The target is a SUMF1/EgtB/PvdO family nonheme iron enzyme from Lysobacter.

Target sequence: APAASVAVSFNPRPVSRGEYARFASASARAPALCRERVSLLRVLSPKDWKEPGFGQTESEPVVCVSIADAEAYAQWYSQQTGRRYRLPTAEEAQRMPLNGGRSLSMWSADCGRNCQQRQVGGNSWRSAQAQRPLSAGRGYDDVGFRLVRER

Starting nanobody, numbered sequentially rather than by an antibody scheme: QVQLQQSGGGLVQAGGSLRLSCAASGRTSSRYATGWFRQAPGKEREFVGGIYLKSGKTTYADSVRGRFTISRDDAKATVYLQMNSLKPEDTAVYYCATTTTSITSFGGYAFDIWGQGTQVTVSS

Structure prediction before any mutation:
Amino acid sequence: APAASVAVSFNPRPVSRGEYARFASASARAPALCRERVSLLRVLSPKDWKEPGFGQTESEPVVCVSIADAEAYAQWYSQQTGRRYRLPTAEEAQRMPLNGGRSLSMWSADCGRNCQQRQVGGNSWRSAQAQRPLSAGRGYDDVGFRLVRER
Amino acid sequence: QVQLQQSGGGLVQAGGSLRLSCAASGRTSSRYATGWFRQAPGKEREFVGGIYLKSGKTTYADSVRGRFTISRDDAKATVYLQMNSLKPEDTAVYYCATTTTSITSFGGYAFDIWGQGTQVTVSS
């Protein structure tokens, strides 16, 4: 018989800016740098999740967080709830609903050839690729994250 | 539902002008906002400008402010992008996109209905 796989529950909504802010405050976590797309002569305040380059309400998805930030959130949230949360793998993400009302990619748990690159899934307003690798060390204004819960 | 059909575009010399059109069909009264995006060869798509359809309020990316103007014709359910003083770096495929849900900003991820794209080429 095949080995039993870990059953997971999907949260279809990405982690919100407000939810992430509570973690960031509780942890005193410094923001990661977000990918800059303007000339260095015009960058006076680097983008991060607090200032991704556009306004957000607290219920909108957090963006401009690195994969390490998303994983730290999942660990913190697991401690807060007593449940095991993590980022989905790329395979698990394929079984989750497409990002139908949202043009936003999501971090996955998968490494590329090494963990300096990590996979994101789903289309975003910046990319029509269903999956693509991105550098692990920064955030992106078109990338958020969702969690799965292990049962 | 809502579909978007784009028109306009083409080849123009630097300094010239073009007007792009984004005509909505279907449940057009459900649209909340329309944005314009562009993708140059080898680059990511970027926000150009947008309009809230009820208020008529517009906003623009810094790279086009003062040169591009968004307008609309509600009777035709059409949004326009007037592009003046065109530069070679404006060469891109231009997309319109719309949302039917309320938004507070043009962050891009709220836009789930997209037009097919229109090529704009600005020669030097």

Every structure here is computed, and every effect on binding is estimated from those models rather than measured.

The first mutant is D112->A, in the nanobody's CDR3 loop, where the aspartate rests against target G101. The mutation is predicted to impair binding, and the model no longer places the nanobody reliably. Alanine may lack the polarity this spot needs. The starting sequence remains the working design.

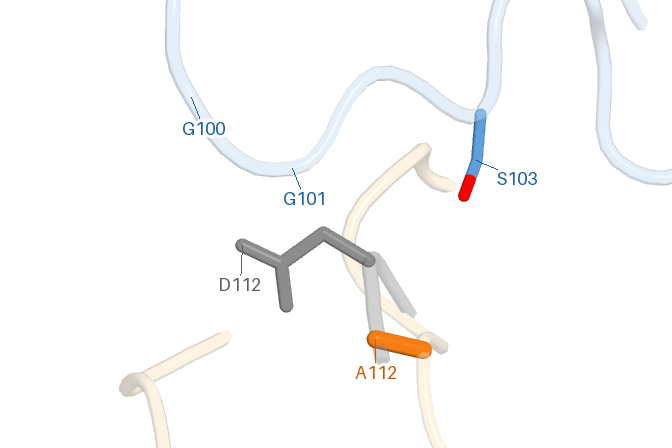
D112->A near target G100, G101 and S103, with the old side chain in gray, the new one in orange and target residues in blue. Throughout, dashed lines are the polar contacts of just the one model drawn; the text follows the consensus of the predictions, so the two can differ.

Next comes R31->I + G107->P + G108->P. R31, in CDR1, has no consistent contact. In CDR3, G107 grazes target F54 and W125, and G108 grazes target S103 and W125. Predicted affinity rises sharply, and this becomes the working design. Both prolines lie against target F54, and P108 also meets target W125, while I31 stays unengaged. Framework R45 gains hydrogen bonds to the backbone of target S124 and W125. The prolines probably stiffen the loop and offer nonpolar rings to the aromatic side chains, though this mutant cannot separate the three mutations.

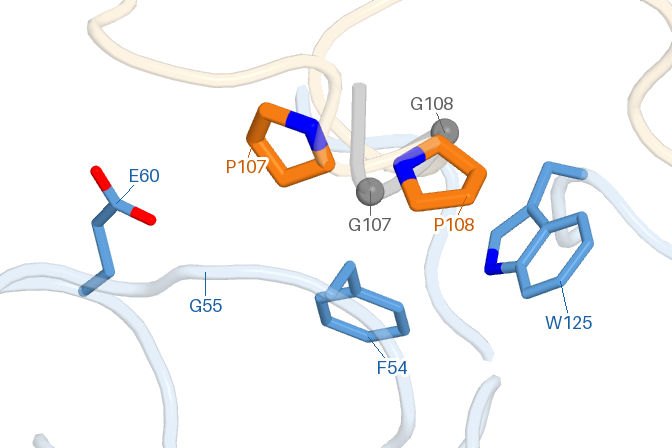
G107->P and G108->P beside target F54, G55, E60 and W125.

S105->G removes a CDR3 side chain that sits against target G55 and hydrogen-bonds to its backbone. The modelled interaction gets stronger, so the glycine is kept. G105 only brushes target G55, and nanobody R45 loses its bond to the backbone of target W125. These contacts do not explain the gain; perhaps glycine lets the loop turn with less strain.

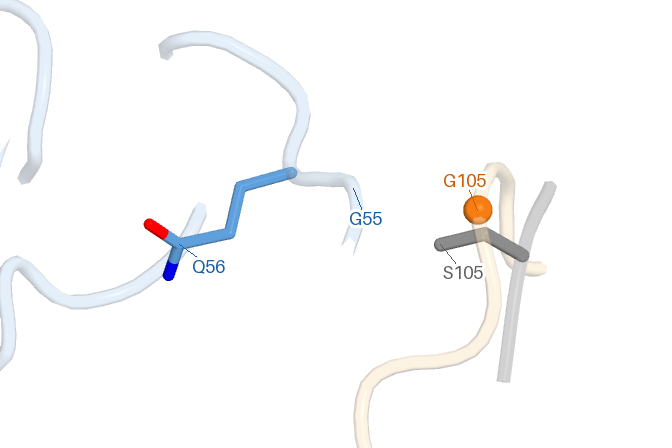
S105->G beside target G55 and Q56.

T104->G + P107->I + P108->V replaces a CDR3 threonine that skims target G55, T57 and E60, along with the prolines covering target F54 and W125. This is predicted to weaken binding greatly. No dependable binding mode emerges, possibly because a new glycine and two lost prolines leave the loop too flexible.

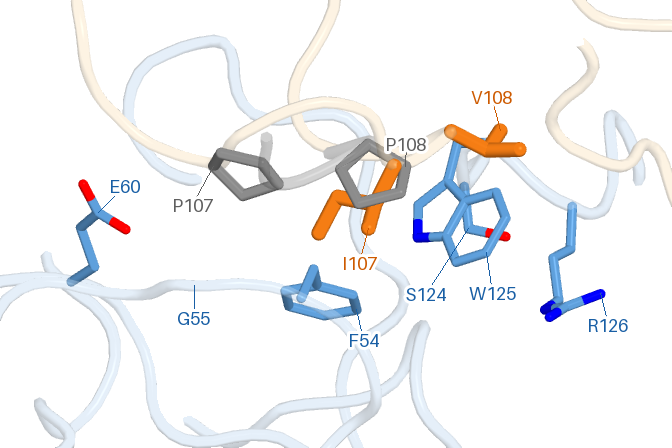
P107->I and P108->V, overlaid on the working design's pose, near target F54 and W125.

D112->A is now tried on the current working design, where the aspartate lightly touches target G101 and S103. Predicted affinity falls steeply. The nanobody's placement is again uncertain, suggesting that the altered loop still needs something here that alanine lacks.

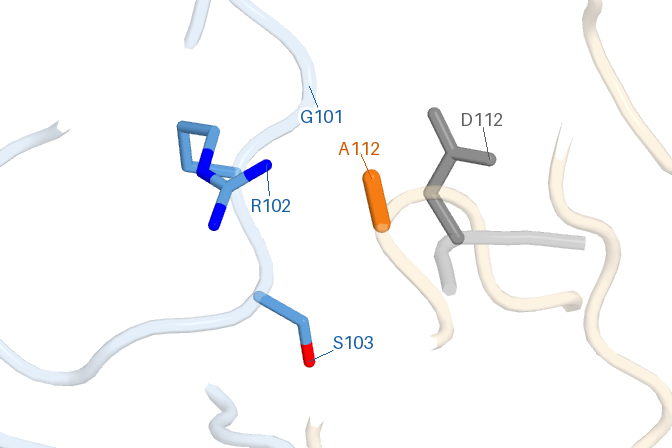
D112->A beside target G101, R102 and S103.

T104->D + F106->Y + F111->D changes three CDR3 residues. T104 skims target G55, T57 and E60, F106 brushes target F54, and the backbone of F111 hydrogen-bonds to target S103. The modelled interaction gets much weaker, with no trustworthy complex to inspect. Added negative charge near target E60 and the loss of the nanobody's F111 ring are both possible causes.

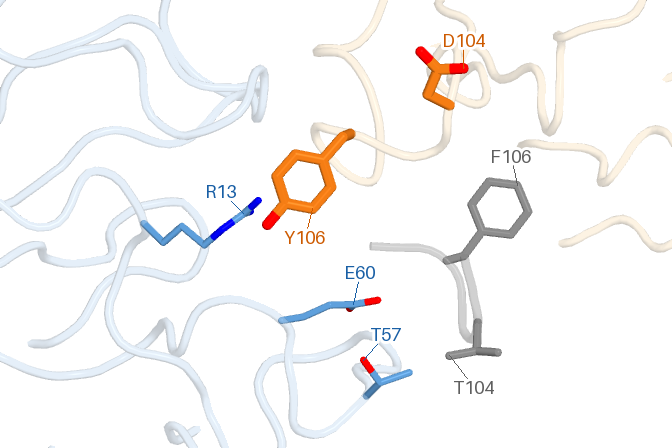
T104->D and F106->Y, overlaid on the working design's pose, near target R13, T57 and E60.

In S102->V + I103->V + F106->L, the first two CDR3 residues have no lasting contact, and F106 just reaches target F54. The combination is predicted to improve binding, and all three mutations join the working design. None of the new residues steadily touches the target, but nanobody R45 regains its bond to the backbone of target W125. The benefit may be indirect, through loop shape, and cannot be assigned to one mutation.

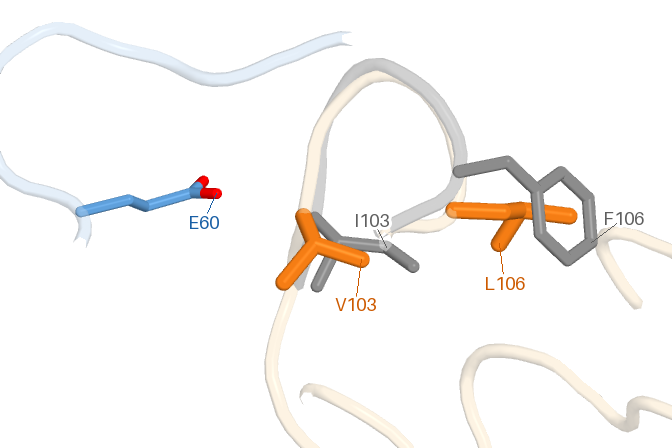
I103->V and F106->L with target E60.

Y109->G removes a CDR3 ring that lies against target F54, P61, R102, S103 and L104. The tyrosine also hydrogen-bonds to target Q56 and E60 and pairs its backbone with that of target S103. Predicted affinity drops a long way. Glycine keeps only the backbone pairing, and a new hydrogen bond from framework W114 to target S103 apparently cannot replace the lost packing and polar contacts.

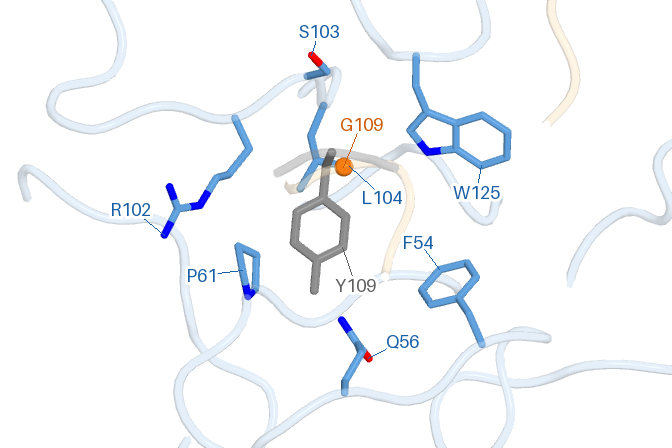
Y109->G amid target F54, Q56, P61, R102, S103 and L104.

P108->I puts a branched side chain in place of the proline resting on target F54 and W125. It is predicted to impair binding severely, and the nanobody finds no reliable position. Since isoleucine is also nonpolar, proline's compact shape or backbone restraint is probably what matters.

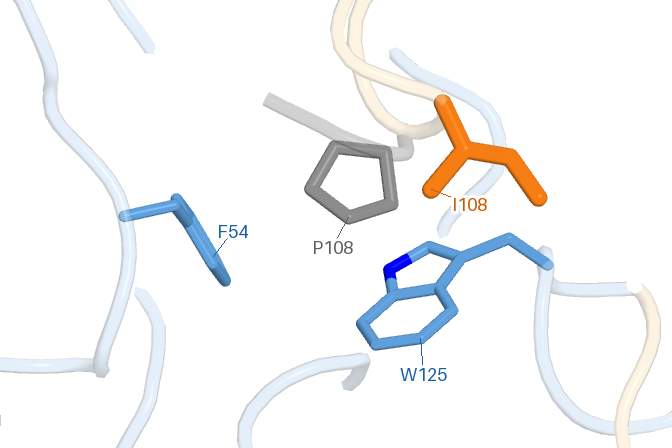
P108->I beside target F54 and W125.

Y52->F removes a hydroxyl from a CDR2 residue with no regular target contact. Predicted affinity is essentially unchanged, and the working design keeps its tyrosine. Framework E44 picks up a salt bridge to target R37, but F52 remains off the interface, which likely explains the neutral result.

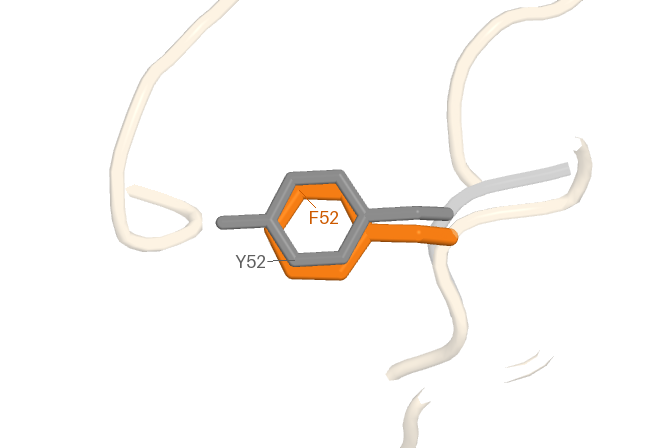
Y52->F, with no target residue close enough to draw.

D112->T replaces the aspartate that, in the working design, presses against target G101. The mutation is predicted to strengthen binding and is carried forward. Threonine rests against target R102 instead. Taken with the alanine mutants, this suggests that the position needs no negative charge but benefits from a small polar side chain with more reach than a methyl group.

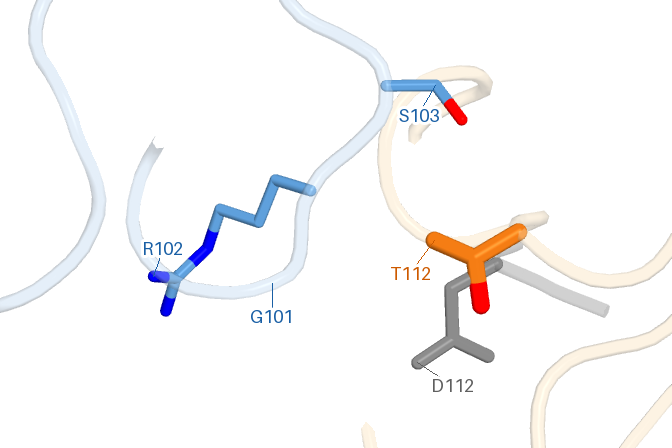
D112->T beside target G101, R102 and S103.

With P108->D, a carboxylate replaces the ring that meets target F54 and W125. The modelled interaction becomes far weaker, and no clear binding mode remains. Aspartate probably both loosens the loop and pays a price for shedding water against an aromatic surface.

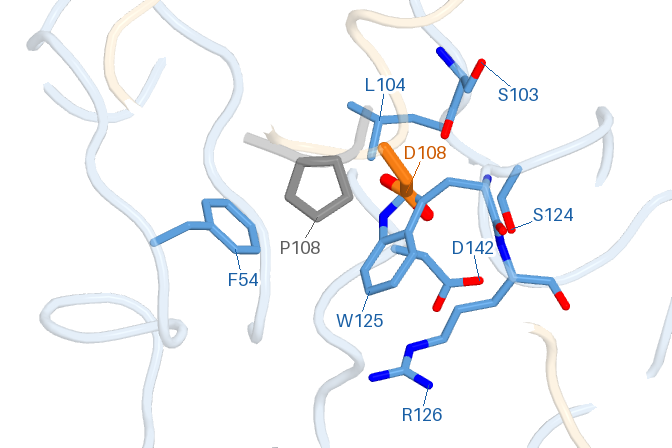
P108->D, overlaid on the working design's pose, near target F54, L104, W125 and D142.

Y109->T substitutes a short hydroxyl-bearing side chain for the tyrosine that spans target F54, P61 and R102 to L104 and bonds to target Q56 and E60. A large fall in predicted affinity follows. Threonine retains only packing with target F54 and a hydrogen bond from its backbone to target S103. Nanobody R45, F111 and T112 also lose contacts, although E44 gains one with target R37 and W114 with target R102. Threonine seems too short to fill the site or reach the polar partners.

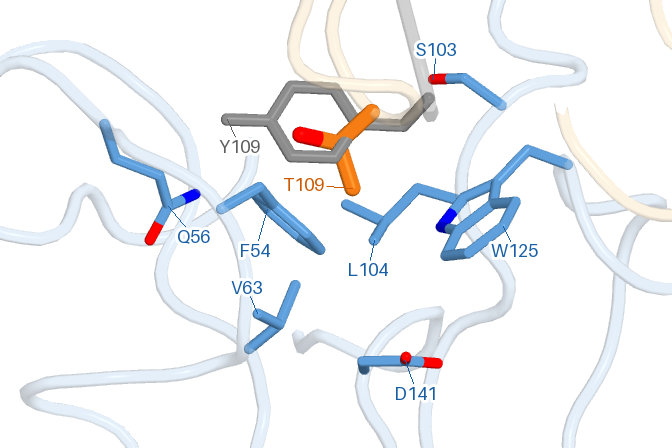
Y109->T amid target F54, Q56, S103, L104 and W125.

P108->F + Y109->R + F111->L alters the proline on target F54 and W125, the tyrosine bonded to target Q56 and E60, and the phenylalanine whose backbone bonds to target S103. Together they are predicted to weaken binding drastically, and the model cannot settle on a complex. Earlier single mutants make the loss of P108 and Y109 a plausible cause, but each mutation's share is unknown.

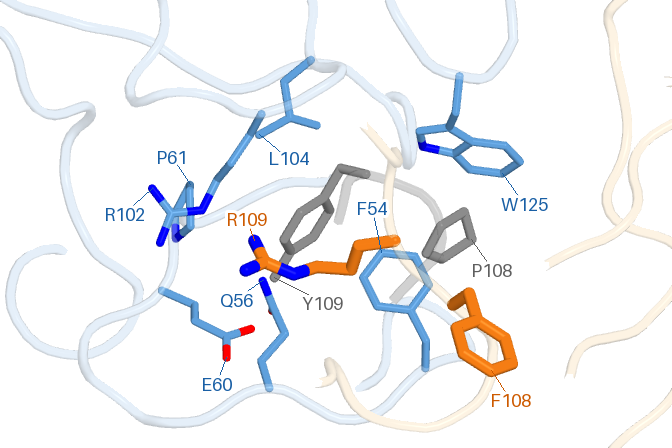
P108->F and Y109->R, overlaid on the working design's pose, near target F54, Q56, E60 and W125.

P107->G returns the proline lying against target F54 to its original glycine. Predicted affinity falls heavily, leaving no reliable placement. This mutant isolates P107 and suggests that it contributes in its own right, through packing, rigidity or both.

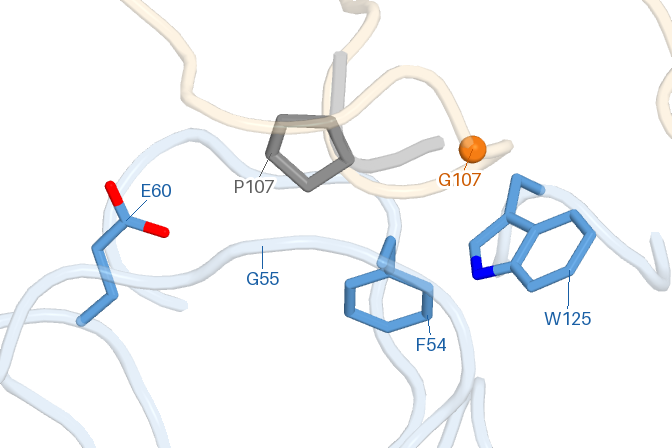
P107->G, overlaid on the working design's pose, near target F54, G55, E60 and W125.

F111->I changes a residue whose steady contact is a hydrogen bond from its backbone to target S103. The mutation is predicted to impair binding greatly, and the nanobody's position becomes uncertain. A backbone contact alone does not explain this. The ring may support the loop's conformation in a way that branched isoleucine cannot.

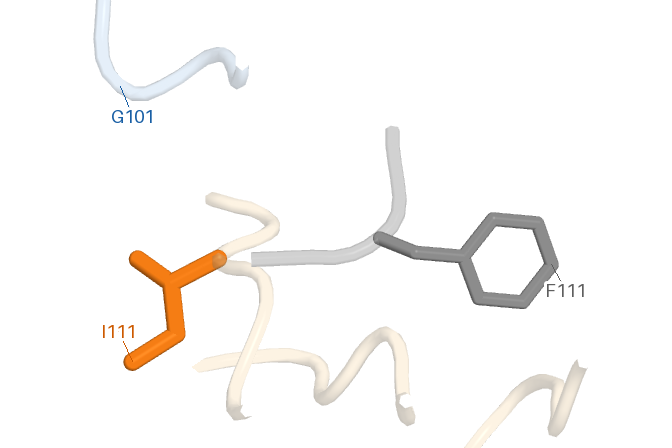
F111->I, overlaid on the working design's pose, near target G101.

The best design overall carries R31->I + S102->V + I103->V + S105->G + F106->L + G107->P + G108->P + D112->T. Its interface is modelled with confidence, and its predicted affinity is far above that of the start.

Final sequence: QVQLQQSGGGLVQAGGSLRLSCAASGRTSSIYATGWFRQAPGKEREFVGGIYLKSGKTTYADSVRGRFTISRDDAKATVYLQMNSLKPEDTAVYYCATTTTVVTGLPPYAFTIWGQGTQVTVSS

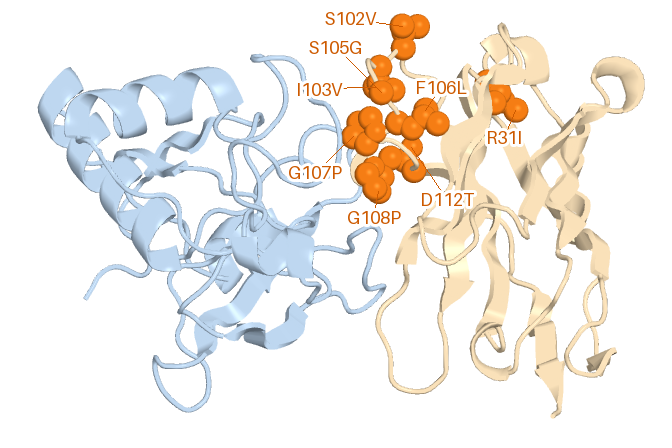
The final complex, with the target in pale blue, the nanobody in pale orange and side chains that differ from the start as orange spheres.

The predictions favor a binder that covers target F54 and W125 with nonpolar surface and hydrogen-bonds to target S103 through its own backbone. In CDR3, that means prolines at 107 and 108, followed by a tyrosine at 109 whose ring packs broadly and whose hydroxyl can reach target Q56 and E60. They also favor glycine at 105, phenylalanine at 111 and a small, polar threonine at 112, against target R102.

The framework supplies the rest of the modelled interface, although no mutant tests these positions. Aromatic F37 and W114 rest on target W125, and acidic E44 forms salt bridges with target R35 and R126. Nanobody R45 lies along target W125 and R126 and hydrogen-bonds to the target backbone from S124 to R126.

The predictions disfavor glycine at nanobody position 107, branched or acidic residues at 108, short side chains at 109, isoleucine at 111 and alanine at 112.